Designing a minibinder against ribosomal protein uS17

An isoleucine lies on a strand of uS17, a small ribosomal subunit protein from Clostridium botulinum, offering a branched, nonpolar side chain in a site rich in lysine and arginine. This site is the target of a helical minibinder of 67 residues. All the structures and outcomes below are computed, so they are plausible predictions that no measurement has verified.

Target sequence: MERSNRKTRIGRVVSNKMDKTIVVAVETKVRHPLYGKIMNRTTKFKAHDENNAANINDKVLIMETRPLSKQKRWRLVEVVEKAK

Starting binder sequence: GGELEEEEERREILLNLAVPVLEVIRREGPGSPAARRKVAEALRLFRADGSESSRLMIRVLRRKMAQ

A model of the two together, with the target as the first chain:
């Protein structure tokens, strides 16, 4: 089977208020164009969590999927590290 | 920044490899020959990469195989 062009991300759950929906914050490192310093940039994604398996601060693996709503284009693949 | 973009792309490629491995474990069980083969291959790749994300995926795969 041909591999899809779906993207994956690891991030931290920052919200699970909605049923079967989590908000995941993904950090990337960028170099500031003027100061040259390495900085963190955070992007938030809404992901589908069919079983409500993820809790706030869990580290999760999410994968791009067909849009489930206007803003939900990702799904939970795995809780990779539970919050303490 | 081209080094930062290359590293992020490599990490994405490696994480994309993890998804089908996790799916095989779920569908066929950790004891299946297919799951064992895919996990062994993935562990080699993640160990060679050495990044924090790869080390995390090693722990995840080992945990899933112990269940």
């Amino acid at each position: 089977m041909e591999r899809s062009n779906r993207k994956t991300r690891i991030g931290r759950v920052v919200s699970n208020k909605m049923d079967k929906t989590i908000v995941v914050a993904v950090e990337t490192k960028v170099r500031h164009p003027l100061y040259g310093k390495i900085m963190n940039r955070t992007t938030k994604f809404k992901a589908h969590d069919e079983n409500n398996a993820a809790n706030i601060n869990d580290k999760v693996l999410i994968m791009e999927t067909r849009p489930l709503s206007k803003q939900k284009r990702w799904r939970l693949v795995e809780v990779v590290e539970k919050a303490k | 920044g081209g080094e930062l973009e290359e590293e992020e792309e490599r990490r994405e490629i490696l994480l994309n490899l993890a998804v089908p491995v996790l799916e095989v474990i779920r569908r066929e069980g950790p004891g299946s020959p297919a799951a064992r083969r895919k996990v062994a291959e993935a562990l080699r790749l993640f160990r060679a990469d050495g990044s924090e994300s790869s080390r995390l995926m090693i722990r995840v795969l080992r945990r899933k195989m112990a269940q």

The isoleucine is target I10. On binder helix 1, L15 rests against it and target L61, V19 meets target T8, M63 and V77, and L4 covers target K29, V30 and I38. Binder N16 hydrogen-bonds to target T8, while E12 and E23 form salt bridges with target R9 and R75. On binder helix 3, L56 and V60 touch target V80, R63 bonds to the backbone of target V79 and V80, and K64 pairs with target E78. Each design is made from the parent sequence, meaning the best so far, and compared with it.

In design 1, N16->K is predicted to be an affinity-neutral change. The asparagine bonds to the side chain and backbone of target T8, whereas the longer lysine reaches the backbone of target R6. Binder E12 and L15 pick up contacts with target T8, which may compensate. The parent sequence stays.

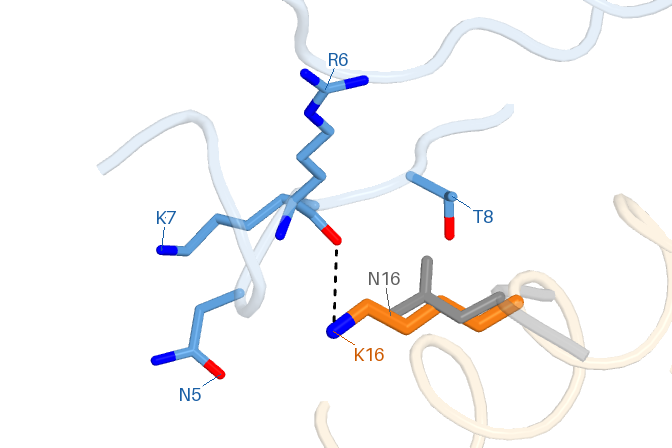
N16->K beside target N5, R6, K7 and T8, with the old side chain gray, the new one orange and target residues blue. Only one of the repeated predictions is pictured each time, with dashes for its possible hydrogen bonds; the text counts only contacts that most of the models share.

Design 2, L4->D/N16->E/A40->D, is predicted to reduce affinity and is dropped. Binder E16 gains a salt bridge with target R3 but lacks the asparagine's side-chain bonds to target T8. Binder D4 loses target V30, and position 40 stays out of contact. Charge at a packing position may be costly, though the mutations are not separated here.

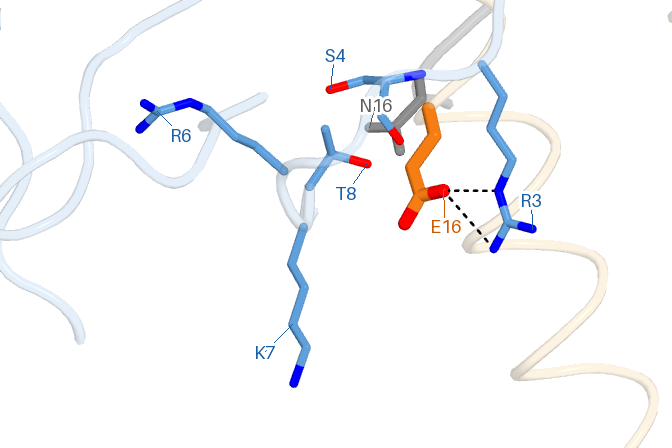
N16->E with target R3, S4, R6, K7 and T8.

Here is what G1->Y/E8->T/L22->K does in design 3: it sharply lowers predicted affinity. The original residues only graze the target, and the model cannot place the variant reliably, so contacts offer little explanation. One possibility is that lysine is unwelcome where binder L22 lies near the nonpolar target L61 and V77.

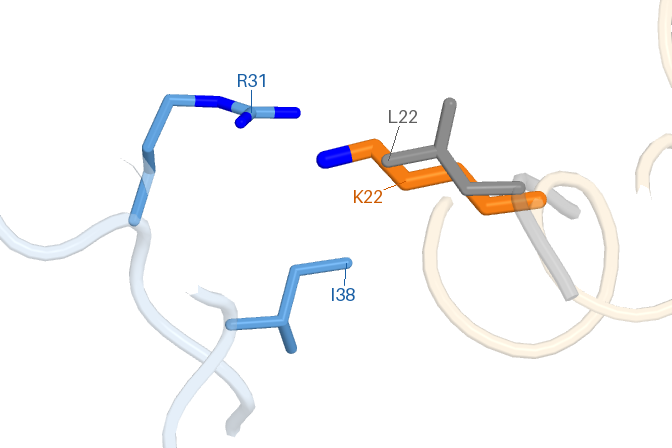
L22->K with target R31 and I38, the old binder overlaid on the new pose.

With R63->W included, design 4 is expected to bind less well than the parent sequence. The arginine hydrogen-bonds to the backbone of target V79 and V80, while tryptophan finds no lasting contact. A rigid ring is probably a poor substitute for a flexible donor that can reach backbone carbonyls.

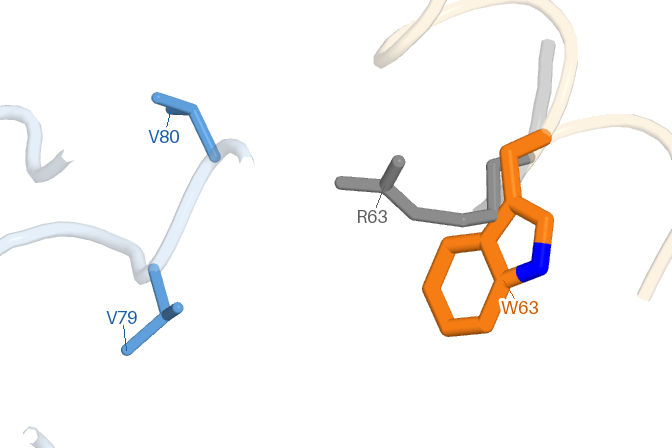
R63->W beside target V79 and V80.

In design 5, the L56->S variant's modelled engagement with the target fades. Serine hydrogen-bonds to target K59 but gives up the leucine's packing against target V80 and E81. This suggests that nonpolar bulk is worth more here than a small polar contact.

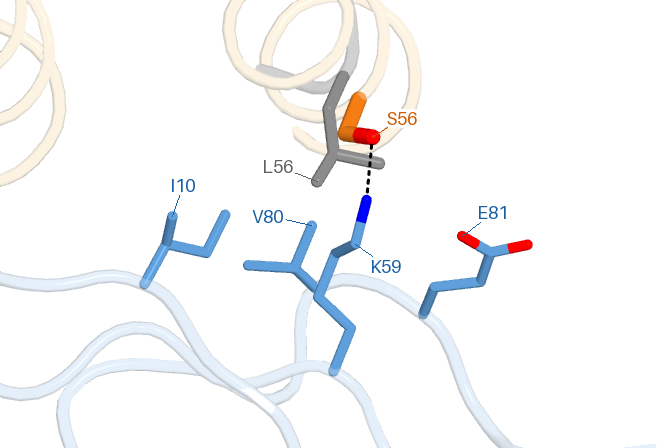
L56->S among target I10, K59, V80 and E81.

Design 6, E12->Q/N16->K/L56->I, is computed to be affinity-neutral. Binder Q12 replaces the salt bridge to target R9 with a hydrogen bond and packing, K16 lies against target N5, and I56 keeps contact with target V80. The exchanges appear to balance, and the starting binder remains the parent sequence.

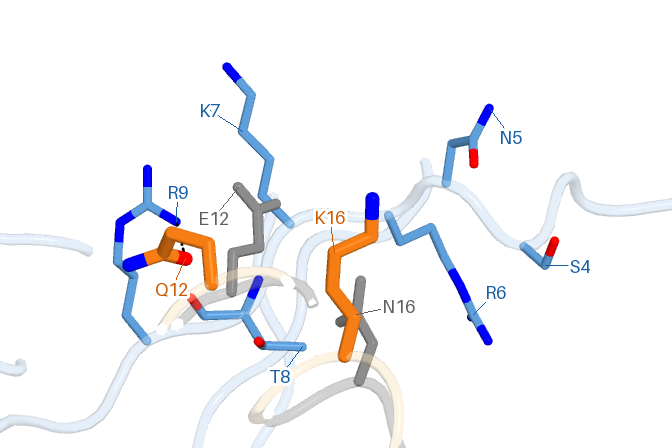
N16->K and E12->Q along target residues S4 to R9.

L15->F/N16->D/M57->L, design 7, is predicted to reduce affinity for the target. Its pose is uncertain, so any reason is tentative. Phenylalanine may crowd the space that binder L15 fills against target I10 and L61, and aspartate lacks the amide donor that binder N16 offers target T8.

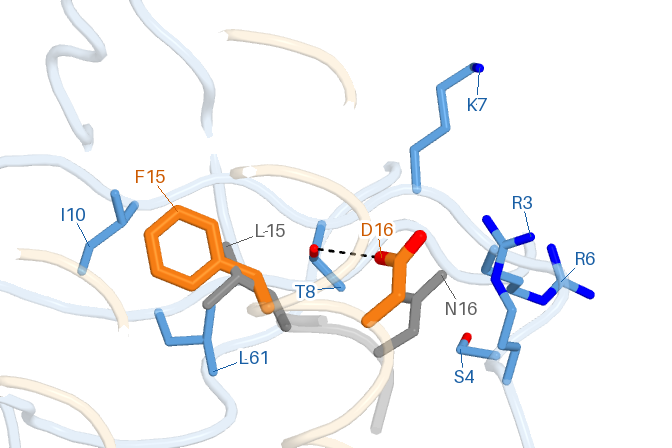
N16->D and L15->F with target residues including R6, T8, I10 and L61.

In design 8, E12->Y/V19->W/E23->W greatly lowers predicted affinity. The mutations remove the acidic partners of target R9 and R75 and put a large ring where valine fits against target T8, M63 and V77. No dependable pose emerges, so lost charge pairing and crowding both remain possible causes.

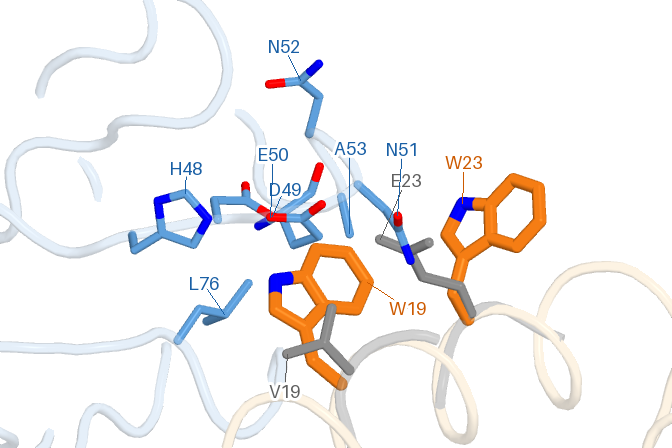
V19->W and E23->W with target H48 to A53 and L76, the old binder overlaid on the new pose.

Carrying E12->Q/S53->D/V60->A, design 9 is expected to outbind the parent sequence. Binder Q12 trades the salt bridge for hydrogen bonds to the backbone of target R6 and T8 and the side chains of target T8 and R9, and it lies against target K7. An amide both donates and accepts, which may suit exposed backbone. Binder D53 touches target I10, where serine has no stable contact, and A60 still meets target V80. The credit cannot be divided, and all three mutations enter the parent sequence.

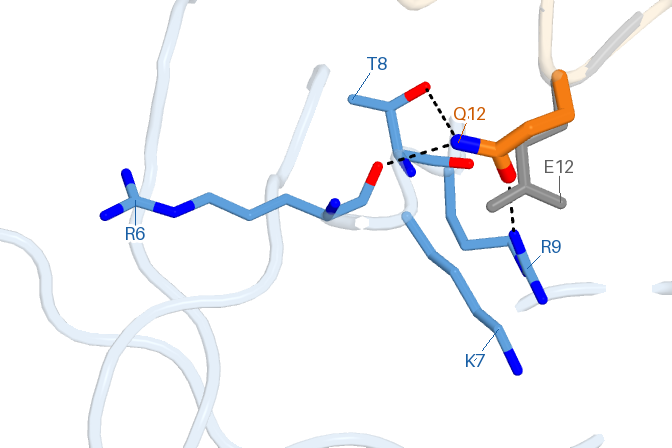
E12->Q beside target R6, K7, T8 and R9.

In design 10, the L56->I variant's predicted engagement intensifies. In this parent sequence the leucine lies against target K59 and E81, whereas isoleucine meets target I10 and V80. Branching closer to the backbone seems to direct it toward nonpolar partners. The mutation is carried forward, although its presence in the neutral design 6 suggests that the benefit depends on context.

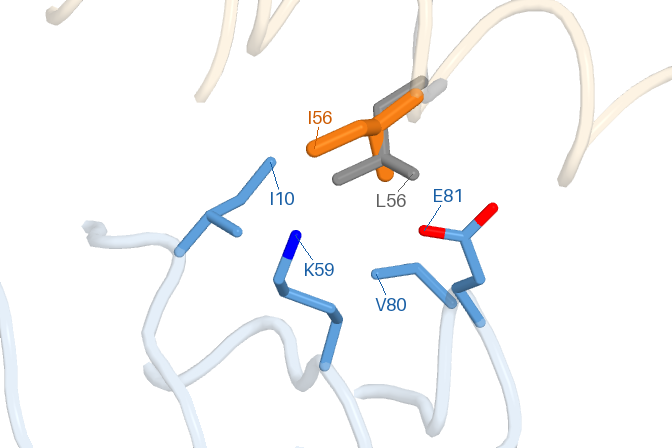
L56->I among target I10, K59, V80 and E81.

In design 11, L4->D is modelled as an affinity-reducing change. Aspartate forms a salt bridge with target R31 but abandons the leucine's packing against target K29, V30 and R31. Lysine and arginine have long hydrocarbon stems, and covering these apparently matters more here than pairing charges, consistent with design 2.

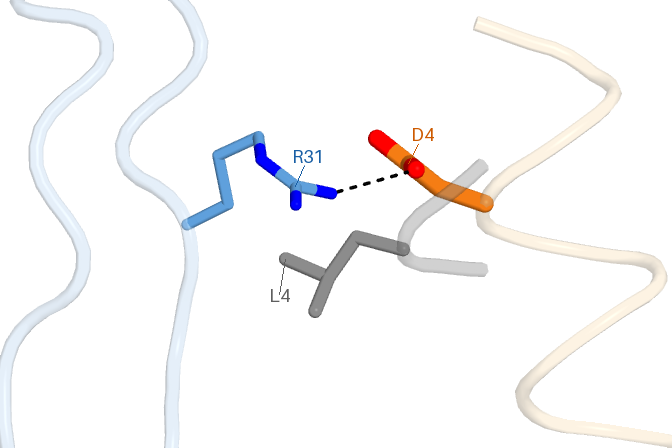
L4->D with target R31, the old binder overlaid on the new pose.

Design 12, K64->N, is predicted to reduce affinity slightly. The lysine's packing and salt bridge with target E78 give way to a hydrogen bond. Keeping a polar link may be why the cost is small, but lysine stays.

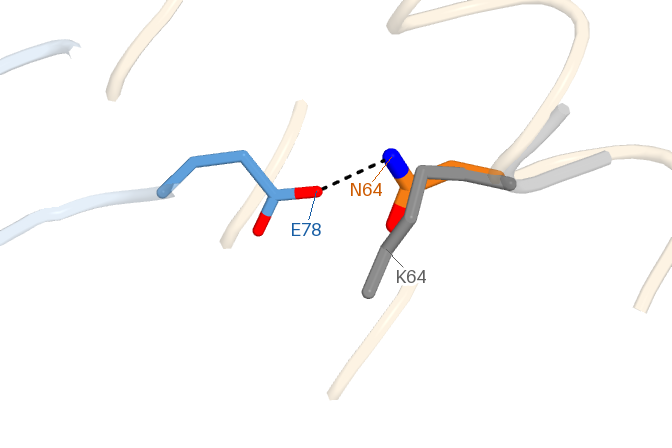
K64->N beside target E78.

Here is what E23->A/R62->E/Q67->R does in design 13: it leaves predicted affinity about unchanged. None of these positions holds a stable target contact before or after, since the initial bridge from binder E23 to target R75 is already absent in this parent sequence. The mutations are not kept.

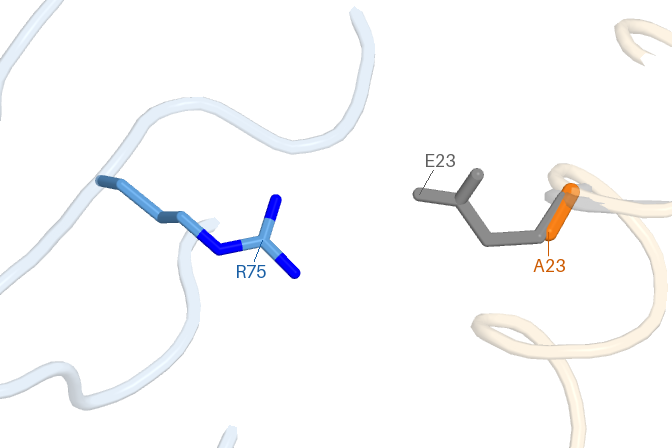
E23->A near target R75.

With N16->K/A34->E/R47->E, design 14 is expected to track the parent sequence closely. As in design 1, lysine shifts the hydrogen bonding from target T8 to the backbone of target R6, seemingly an even trade. Binder positions 34 and 47 stay out of contact, and the parent sequence stands.

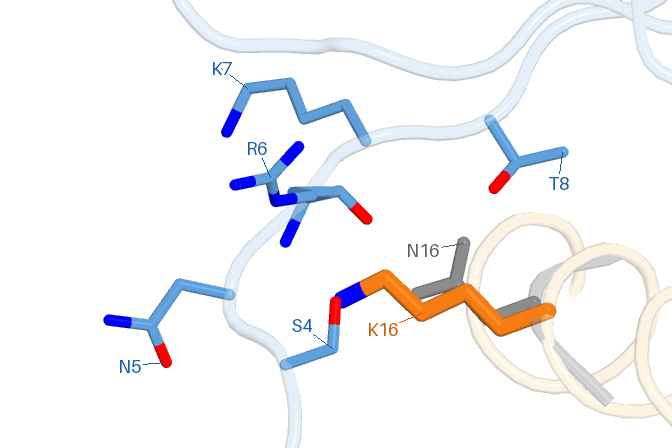
N16->K along target residues S4 to T8.

In design 15, the N16->K/P20->Y/A40->D variant's computed engagement strengthens, and it becomes the parent sequence. Binder K16 again switches from target T8 to R6, while Y20 and D40 make no lasting target contact. Elsewhere, binder V19 gains target L61 and binder E52 pairs with target K59. Replacing proline may regularize helix 1, an appealing explanation because the earlier K16 designs are neutral, but no variant isolates it.

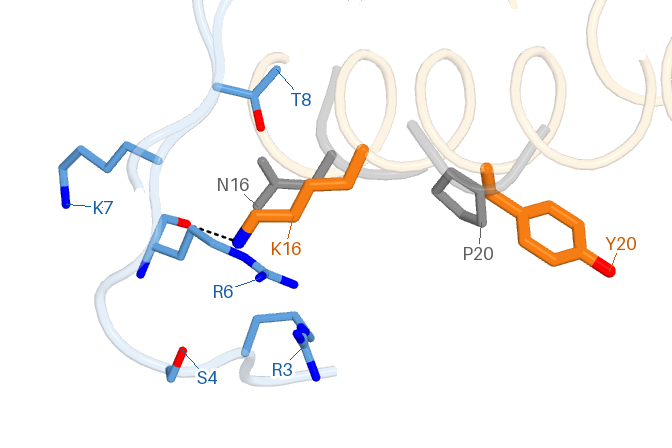
N16->K and P20->Y with target R3, S4, R6, K7 and T8.

In design 16, E6->R is a neutral change for predicted affinity and is not retained. Neither side chain at binder position 6 engages the target, which probably explains why reversing the charge is tolerated.

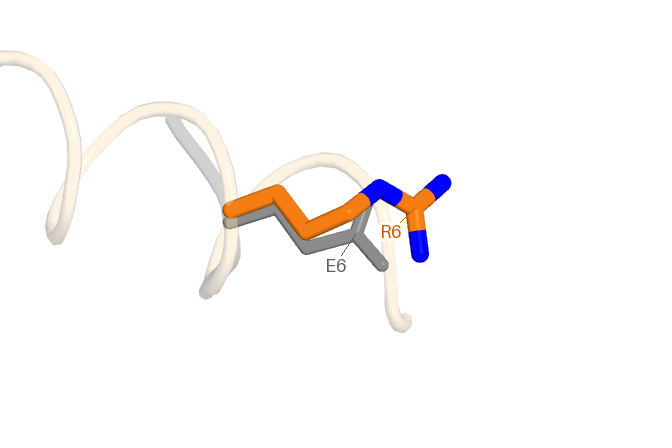
E6->R, with no target residue near enough to be drawn.

G2->S/E3->P/E9->R, design 17, is predicted to preserve affinity, leaving the parent sequence in place. These positions lack stable target contacts in both versions. Proline is generally easier to accommodate at the start of a helix, as here, than in its middle.

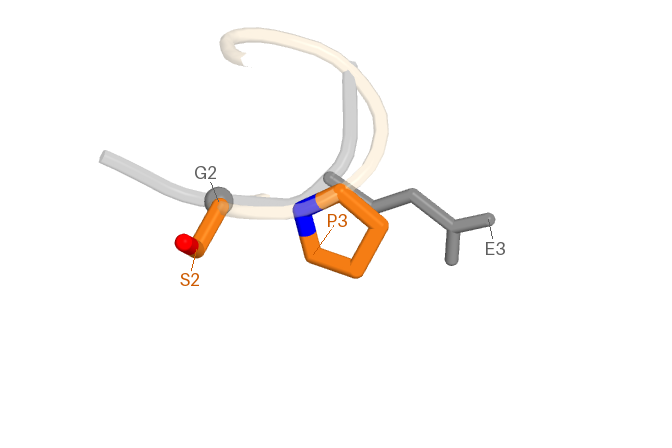
E3->P and G2->S, with no target residue near enough to be drawn.

In design 18, M57->Y/R59->Y/R63->W lowers predicted affinity steeply. In the parent sequence, binder M57 rests on target I10 and V80, R59 pairs with target E81, and R63 bonds to the backbone of target V80. The variant cannot be placed with confidence. Design 4 implicates the tryptophan, and the tyrosines may add crowding and lost charge pairing.

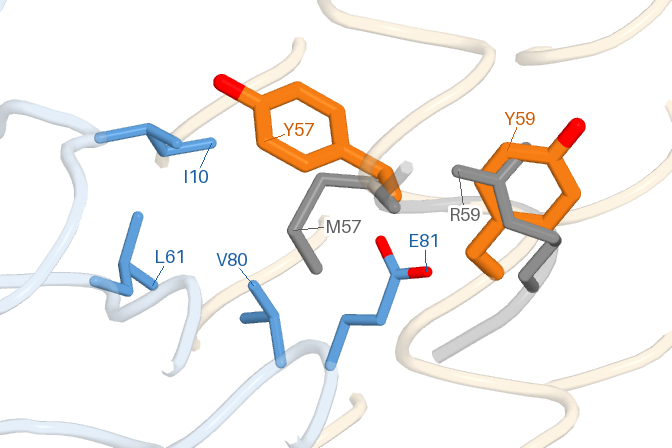
M57->Y and R59->Y with target I10, L61, V80 and E81.

With K16->N/R36->K/D53->T, design 19 is expected to underperform the parent sequence. Binder N16 returns from the backbone of target R6 to target T8, T53 still touches target I10, and position 36 remains out of contact. Elsewhere, binder L4 loses target R31, E8 loses target R9 and Q12 loses target K7. Other contacts appear, however, so the cause is unclear.

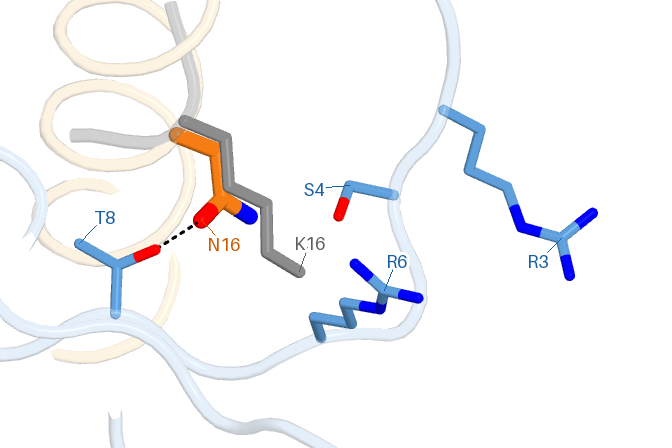
K16->N with target R3, S4, R6 and T8.

The best overall is design 15, which carries E12->Q/N16->K/P20->Y/A40->D/S53->D/L56->I/V60->A. It is predicted to bind far better than the starting binder, and its interface is modelled with confidence.

Final binder sequence: GGELEEEEERRQILLKLAVYVLEVIRREGPGSPAARRKVDEALRLFRADGSEDSRIMIRALRRKMAQ

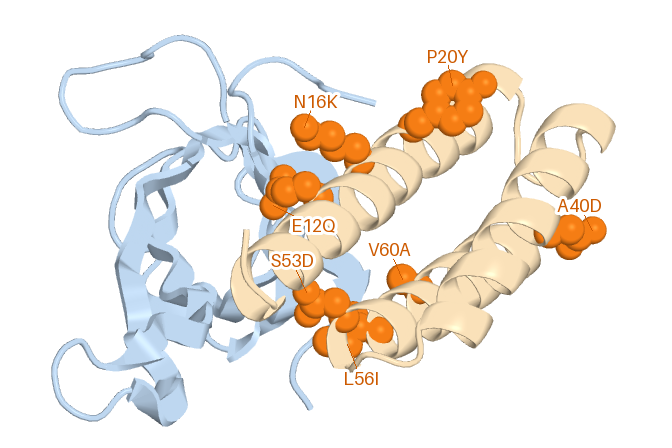
The whole final complex, with the target pale blue, the binder pale orange and side chains that differ from the start as orange spheres.

The predictions favor a nonpolar center built from medium-sized side chains: binder L15 on target I10, I56 and M57 across target I10 and V80, and V19 against target L61, M63 and V77. Single mutations support isoleucine at binder position 56 and leucine at position 4, which covers the separate patch at target K29 to R31 and I38.

Around that center they favor side chains that hydrogen-bond to the target backbone, as binder Q12 does at target T8, K16 at target R6 and R63 at target V80. Complementary charges line the rim, with binder E7, E8 and E52 facing target K29, R9 and K59, and binder R59 and K64 facing target E81 and E78. Binder Q12, K16, Y20, D40, D53 and A60 are favored only as members of their combinations.

The predictions discourage aspartate at binder position 4, serine at 56, tryptophan at 63 and, mildly, asparagine at 64. They also disfavor crowding several aromatic rings into the interface, while charge changes away from the target are largely tolerated.